# Minibinder design against a Rhizobium fredii DUF1176 protein

Target, a DUF1176 domain-containing protein from Rhizobium fredii: MEPIVARLSARQTLWGICNWAAAYNIGYSFFIVAEGQVTPVVFEDHGSSNGRFQNGVSVLTELVNPSISRDGLTLSATNAGRGAGDCGEKGEWVWDGERFQLLRYGRLDTCRGIVASEWPVIYRANRE

Starting binder, 75 residues: NDDDDDDEEAKRIIKLIIGYLKKEHEEEKKRYAEKPMTLEEQIEFMKREKQFEKVLGWIEYQLKSILKLFKFLSR

The predicted pose of the binder on its target:
């Protein structure tokens, strides 16, 4: 599993590190490296099965099966419910200069051969 | 001695990230230890513990690969 590297700004670089792997899901933790500082990244969460509370807010500290956009500012993730990849959770986050904001979250709990691109989106951010 | 300074900064970044990952792993262990677990959950916990020890070298490799890329791009 290869690391994810992207430039978030003139002085901030995103480092995505694979820190676990299962049969069909792999997990990445993310860090911002800037001016000699290392900051762990958390992602806005809307009721994901692997969400965790930090300071009274639900966040994701890892992304499952992540991909990054060509401009390096949008991360997507798909947490497969089984090896066929026909159920689970999906999300997209965009860097807004301070944090990764959730753009959309979808899930399908019933595994019926439907690919992730067709899973219902149950949350969309208002910022378009 | 520019190579020596880069090596020390690289070691510091690697150590910080590995420290965060170890800390998160210890927090996960505590969450499992604080709840009654089924046999299936106990087996999964043991697998995660074994996996973390095995992947520490792979984590270090990934971090060094990122640092090598930055040295290459800065030439």
């Amino acid at each position: 599993m290869e690391p994810i590297v992207a430039r978030l700004s003139a002085r901030q670089t995103l480092w995505g590190i694979c820190n676990w792997a299962a049969a069909y899901n792999i997990g990445y933790s993310f860090f911002i490296v800037a001016e000699g500082q290392v900051t762990p990244v958390v992602f806005e969460d809307h009721g994901s099965s692997n969400g965790r509370f930090q300071n009274g807010v639900s966040v994701l500290t890892e992304l499952v099966n992540p991909s990054i956009s060509r401009d390096g500012l949008t991360l997507s993730a798909t947490n497969a419910g089984r090896g066929a990849g026909d159920c689970g959770e999906k999300g997209e986050w965009v860097w807004d200069g301070e944090r990764f904001q959730l753009l959309r979250y979808g899930r399908l709990d019933t595994c019926r051969g439907i690919v992730a691109s067709e899973w219902p989106v149950i949350y969309r951010a208002n910022r378009e | 001695n520019d190579d020596d300074d880069d090596d020390e900064e690289a070691k510091r970044i690697i150590k910080l990230i590995i420290g965060y990952l170890k800390k998160e792993h210890e927090e996960e262990k505590k969450r499992y230890a604080e709840k009654p677990m089924t046999l299936e959950e106990q087996i999964e916990f043991m697998k995660r513990e074994k996996q973390f020890e095995k992947v520490l070298g792979w984590i270090e490799y990934q971090l060094k690969s990122i640092l090598k890329l930055f040295k290459f791009l800065s030439r």

In the starting design, two binder helices lay across the target's strands and neighbouring loops. Binder I13, I17, Y20 and L21 in helix 1 and I59, L63, I66, L67 and F70 in helix 2 covered a largely hydrophobic surface that included target V5, W15, I17, F31 and V38. Binder E24 and E28 formed salt bridges with target R52.

All structures and binding effects here were computed, and none was measured. Each candidate made one replacement in the reference, meaning the best design up to that point.

Candidate 1. Judged against the reference, Q51S in helix 2 conferred essentially no change in predicted binding. Glutamine had rested against target W20 and hydrogen-bonded to the backbone of target A21. The shorter serine kept the bond but no longer reached the ring. Binder E40 and E44 picked up loop contacts, with no net benefit, and the starting design remained the reference.

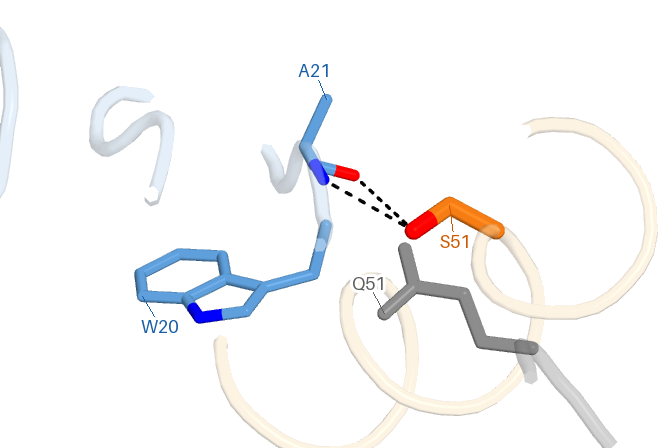
Q51S beside target W20 and A21, with the old side chain gray, the new one orange and target residues blue. Only one of the repeated predictions is pictured each time, with dashes for its possible hydrogen bonds; the text goes by what most predictions agree on, which may be fewer bonds.

Candidate 2. Given E28N in helix 1, the binder was predicted to bind better. Glutamate's salt bridge with target R52 gave way to hydrogen bonds from asparagine to both R52 and target E62. A neutral amide can donate and accept such bonds, so it probably suited these oppositely charged partners better than an acid did. E28N was carried forward.

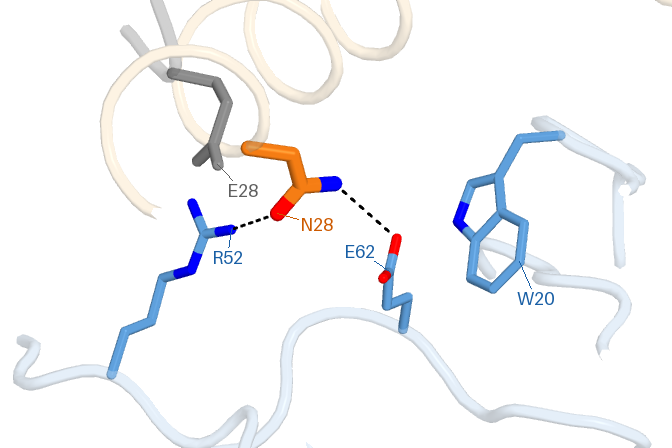
E28N with target W20, R52 and E62.

Candidate 3. With V55M in helix 2, the binder likely ranked above the reference. Valine had only grazed target N19, whereas methionine lay against both N19 and target W20. Its longer, flexible side chain appeared to fill space that valine could not reach. V55M joined E28N in the reference.

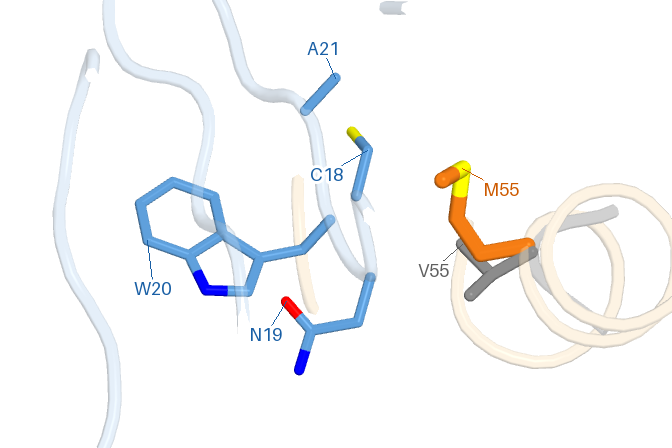
V55M with target C18, N19, W20 and A21.

Candidate 4. I66V in helix 2 diminished predicted binding. Valine still touched target P3, V5 and W15, but binder F70, a turn further along, lost its contacts with V5 and W15. Removing one methyl group may have loosened the whole hydrophobic cluster. Isoleucine was retained.

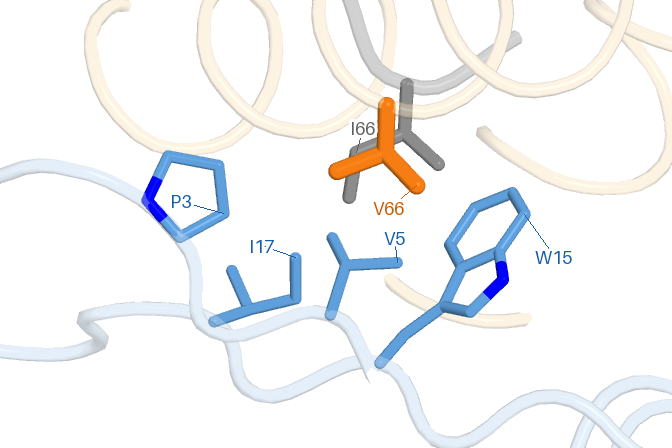
I66V with target P3, V5, W15 and I17.

Candidate 5. A binder carrying E41Q in helix 2 was expected to bind no differently. Glutamate had no consistent partner on the target, and glutamine merely brushed target Y24 and G81. The charge seemed to matter little at this peripheral position, and the reference stood.

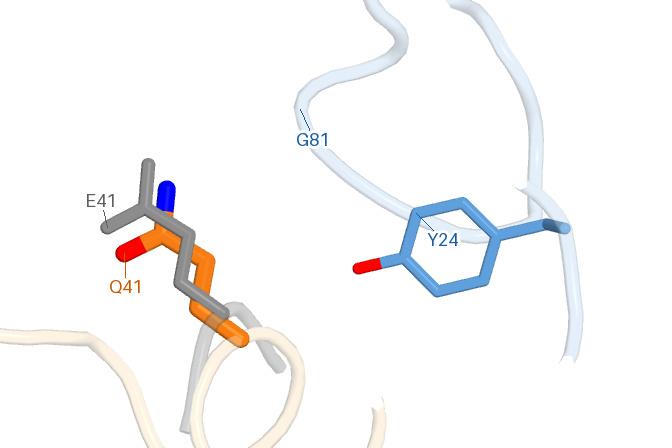
E41Q near target Y24 and G81.

Candidate 6. With Y20H in helix 1, the binder likely ranked alongside the reference. Histidine met target F31 and P40 just as tyrosine had, suggesting that a smaller ring was enough to cover them. The replacement was not kept.

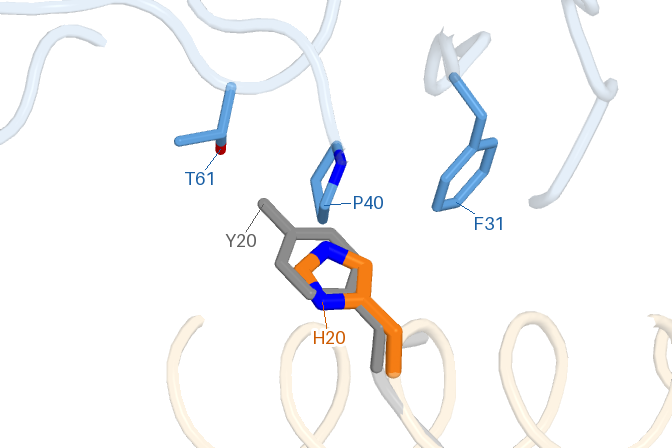
Y20H with target F31, P40 and T61.

Candidate 7. Compared with the reference, R31Q in helix 1 weakened predicted binding. Arginine had lain along target R52, despite their like charges, and hydrogen-bonded to the backbone of target N50 and G51. Glutamine made no lasting contact, and binder K35 and E44 also lost loop contacts. Arginine's reach and hydrogen-bond donors apparently outweighed any repulsion, and it stayed.

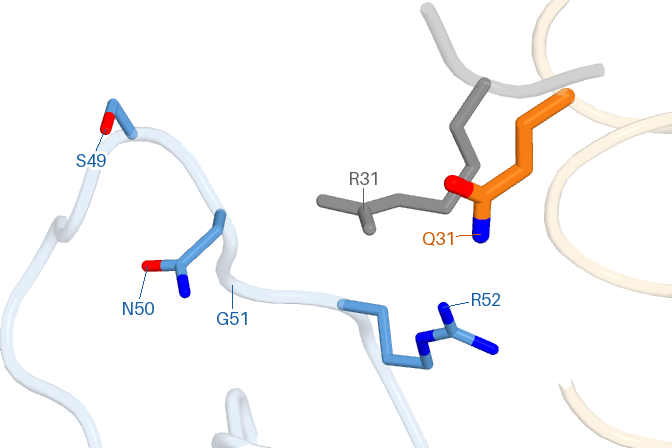
R31Q with target S49, N50, G51 and R52.

Candidate 8. Given R12Y in helix 1, the binder was predicted to bind worse. Arginine had hydrogen-bonded to the backbone of target G36, which tyrosine only skimmed. Farther away, binder R31, K35 and E44 each lost a contact. The rigid ring may have shifted how the binder sat, though the contacts did not establish a cause. The replacement was dropped.

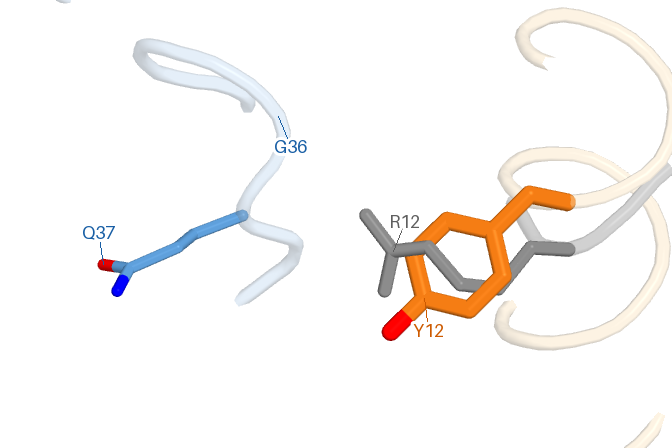
R12Y near target G36 and Q37.

Candidate 9. With Q51S, now tried alongside E28N and V55M, the binder likely ranked above the reference. In this setting glutamine offered only its hydrogen bond to the backbone of target A21. Serine kept that bond and also nestled against A21, while binder F52 gained contact with target N19. Unlike in candidate 1, there was no W20 contact to give up, which may explain why a small side chain now helped. Q51S was carried forward.

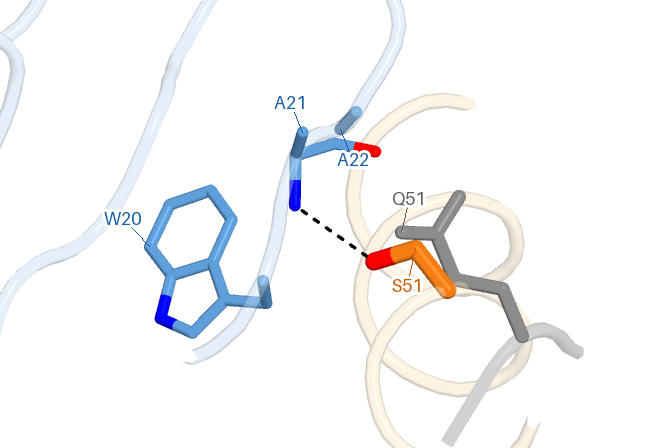
Q51S with target W20, A21 and A22.

Candidate 10. Y20I left predicted binding about the same. Isoleucine preserved tyrosine's contacts with target F31 and P40, and new hydrogen bonds from binder Y32 and K35 to target N50 brought no clear gain. Position 20 apparently did not need an aromatic ring. The reference was unchanged.

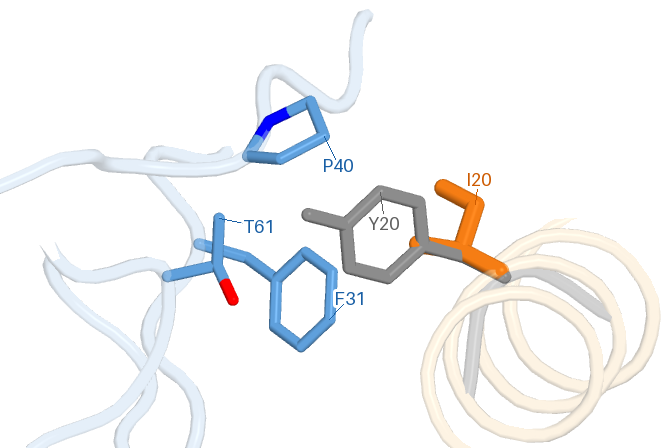
Y20I with target F31, P40 and T61.

Candidate 11. A binder carrying E44I in helix 2 was expected to bind far worse. Glutamate had sat against the target's A22–Y24 loop and hydrogen-bonded to the backbone of target A23, Y24 and N25. Isoleucine, which has no polar group, held no stable contact, and binder E40 lost its hold on target R82 and G83. The glutamate probably anchored this end of the helix, and it was retained.

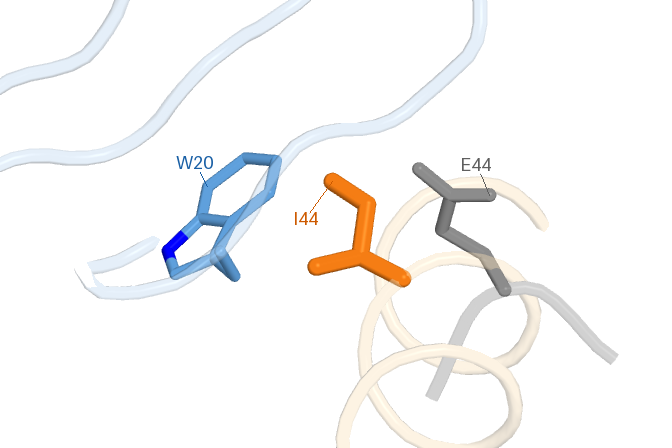
E44I with target W20, the old binder laid onto the new pose.

Candidate 12. With E9R in helix 1, the binder likely ranked level with the reference. Arginine leaned on target G36, which glutamate had scarcely reached. Neither the charge reversal nor the added contact seemed to count at this edge of the site, and E9R was not kept.

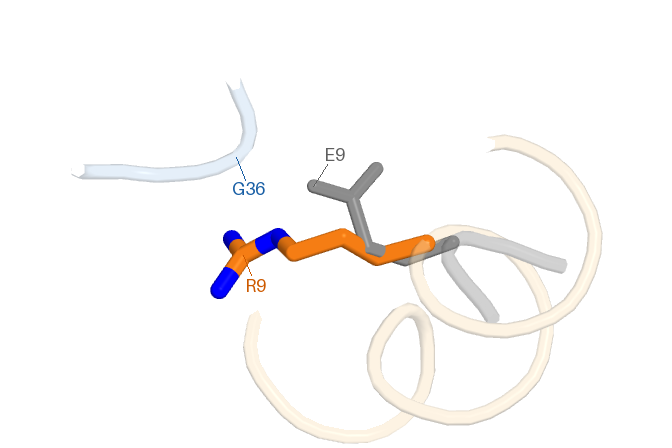
E9R beside target G36.

Candidate 13. Judged against the reference, E27M in helix 1 conferred no appreciable change in predicted binding. Methionine settled against target R52, where glutamate had made only glancing contact. Binder E24, N28 and R31 already engaged that arginine, perhaps leaving little to gain. The reference stood.

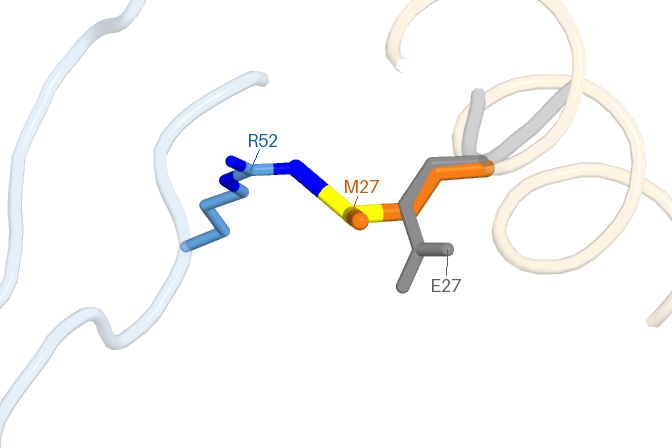
E27M beside target R52.

Candidate 14. Given R12K, the binder was predicted to bind about as well as before. Lysine lost the hydrogen bond to target G36 and found no regular partner. That bond therefore seemed dispensable, and its loss alone was unlikely to explain the R12Y result. Arginine remained.

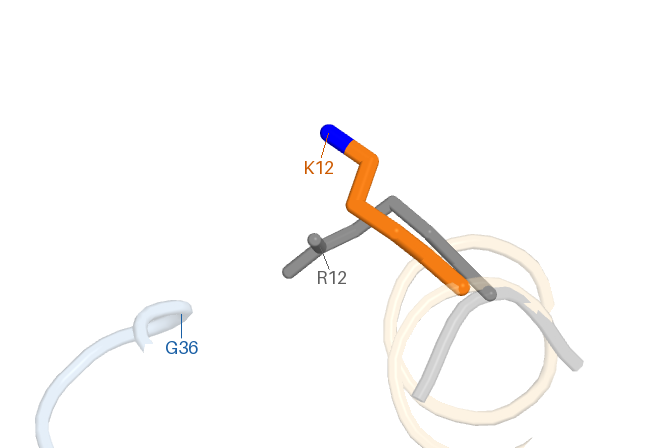
R12K near target G36.

Candidate 15. With K47I in helix 2, the binder likely ranked far below the reference. Lysine had stretched along target A22 and A23, while isoleucine had no sustained contact. Hydrogen bonds from binder R12, K35 and E40 also disappeared. Such widely spread losses suggested that the short, branched side chain disturbed the binder's overall placement. Lysine was retained.

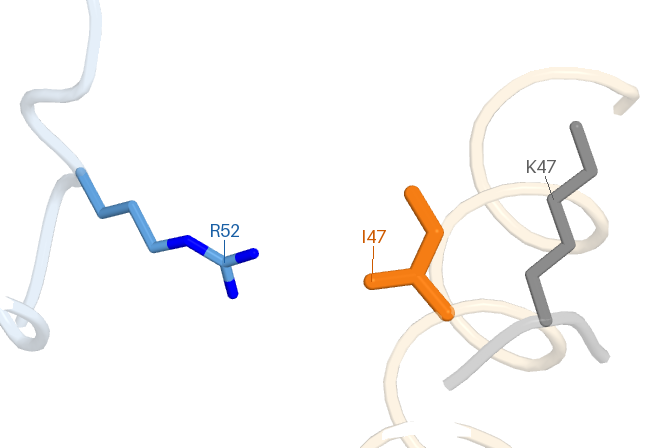
K47I with target R52, the old binder laid onto the new pose.

Candidate 16. E44L reduced predicted binding. Leucine touched target W20 but made none of glutamate's contacts with the target's A22–N25 loop, and binder E40 again came away from target R82 and G83. Hydrophobic contact seemed a poor substitute for the backbone hydrogen bonds, and the replacement was dropped.

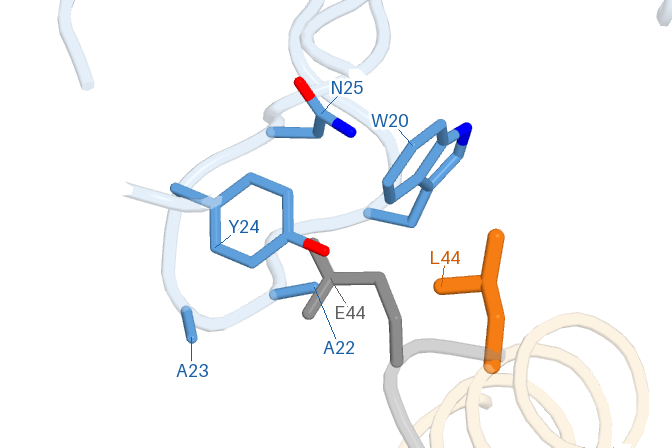
E44L with target W20, A22, A23, Y24 and N25.

Candidate 17. A binder carrying E44Q was expected to bind worse. Although close to glutamate in size, glutamine only brushed target Y24 and formed none of the backbone bonds. Binder E40 and K47 lost contacts too. Together with isoleucine and leucine, this pointed to a need for the carboxylate, whose two oxygens can accept bonds from several backbone NH groups. Glutamate stayed.

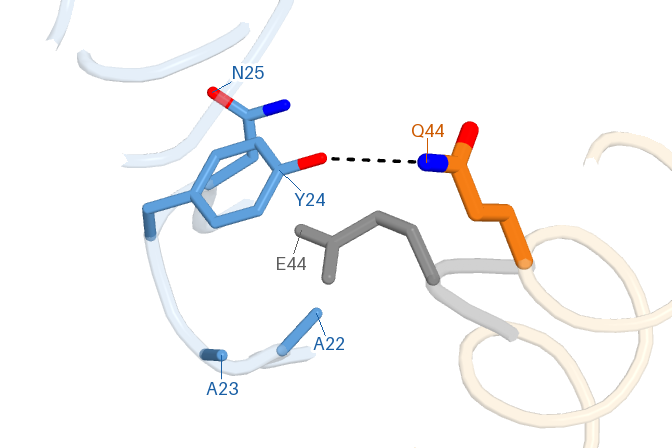
E44Q with target A22, A23, Y24 and N25.

The best design was candidate 9, which combined E28N, V55M and Q51S. It was predicted to bind far better than the start, with a confidently modelled interface.

Final binder: NDDDDDDEEAKRIIKLIIGYLKKEHEENKKRYAEKPMTLEEQIEFMKREKSFEKMLGWIEYQLKSILKLFKFLSR

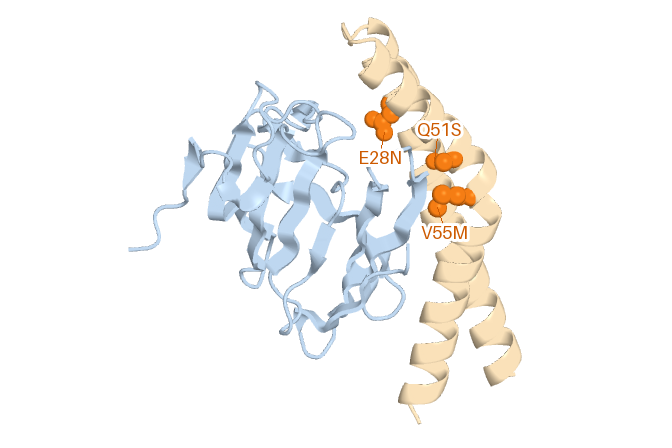
The final complex, with the target pale blue, the binder pale orange and side chains that differ from the start as orange spheres.

The predictions favored broad hydrophobic coverage of the target's strands by binder I13, I17, L21, L63, I66, L67 and F70. Of these, only I66 was varied, and it preferred isoleucine to the smaller valine. Along target N19–A21, they favored a long, flexible methionine at binder position 55 and, once N28 and M55 were present, a small serine at 51.

At the target's loops, the predictions favored glutamate at binder position 44, bonded to the A23–N25 backbone, with a long lysine at 47 beside it. Around target R52, they favored a neutral asparagine at binder position 28 and arginine at 31. Binder positions 9, 20, 27 and 41 tolerated the replacements tried, and 12 accepted lysine but not tyrosine. The main things to avoid were removing the carboxylate at 44, placing isoleucine at 47, and trading away R31 to relieve an apparent charge clash.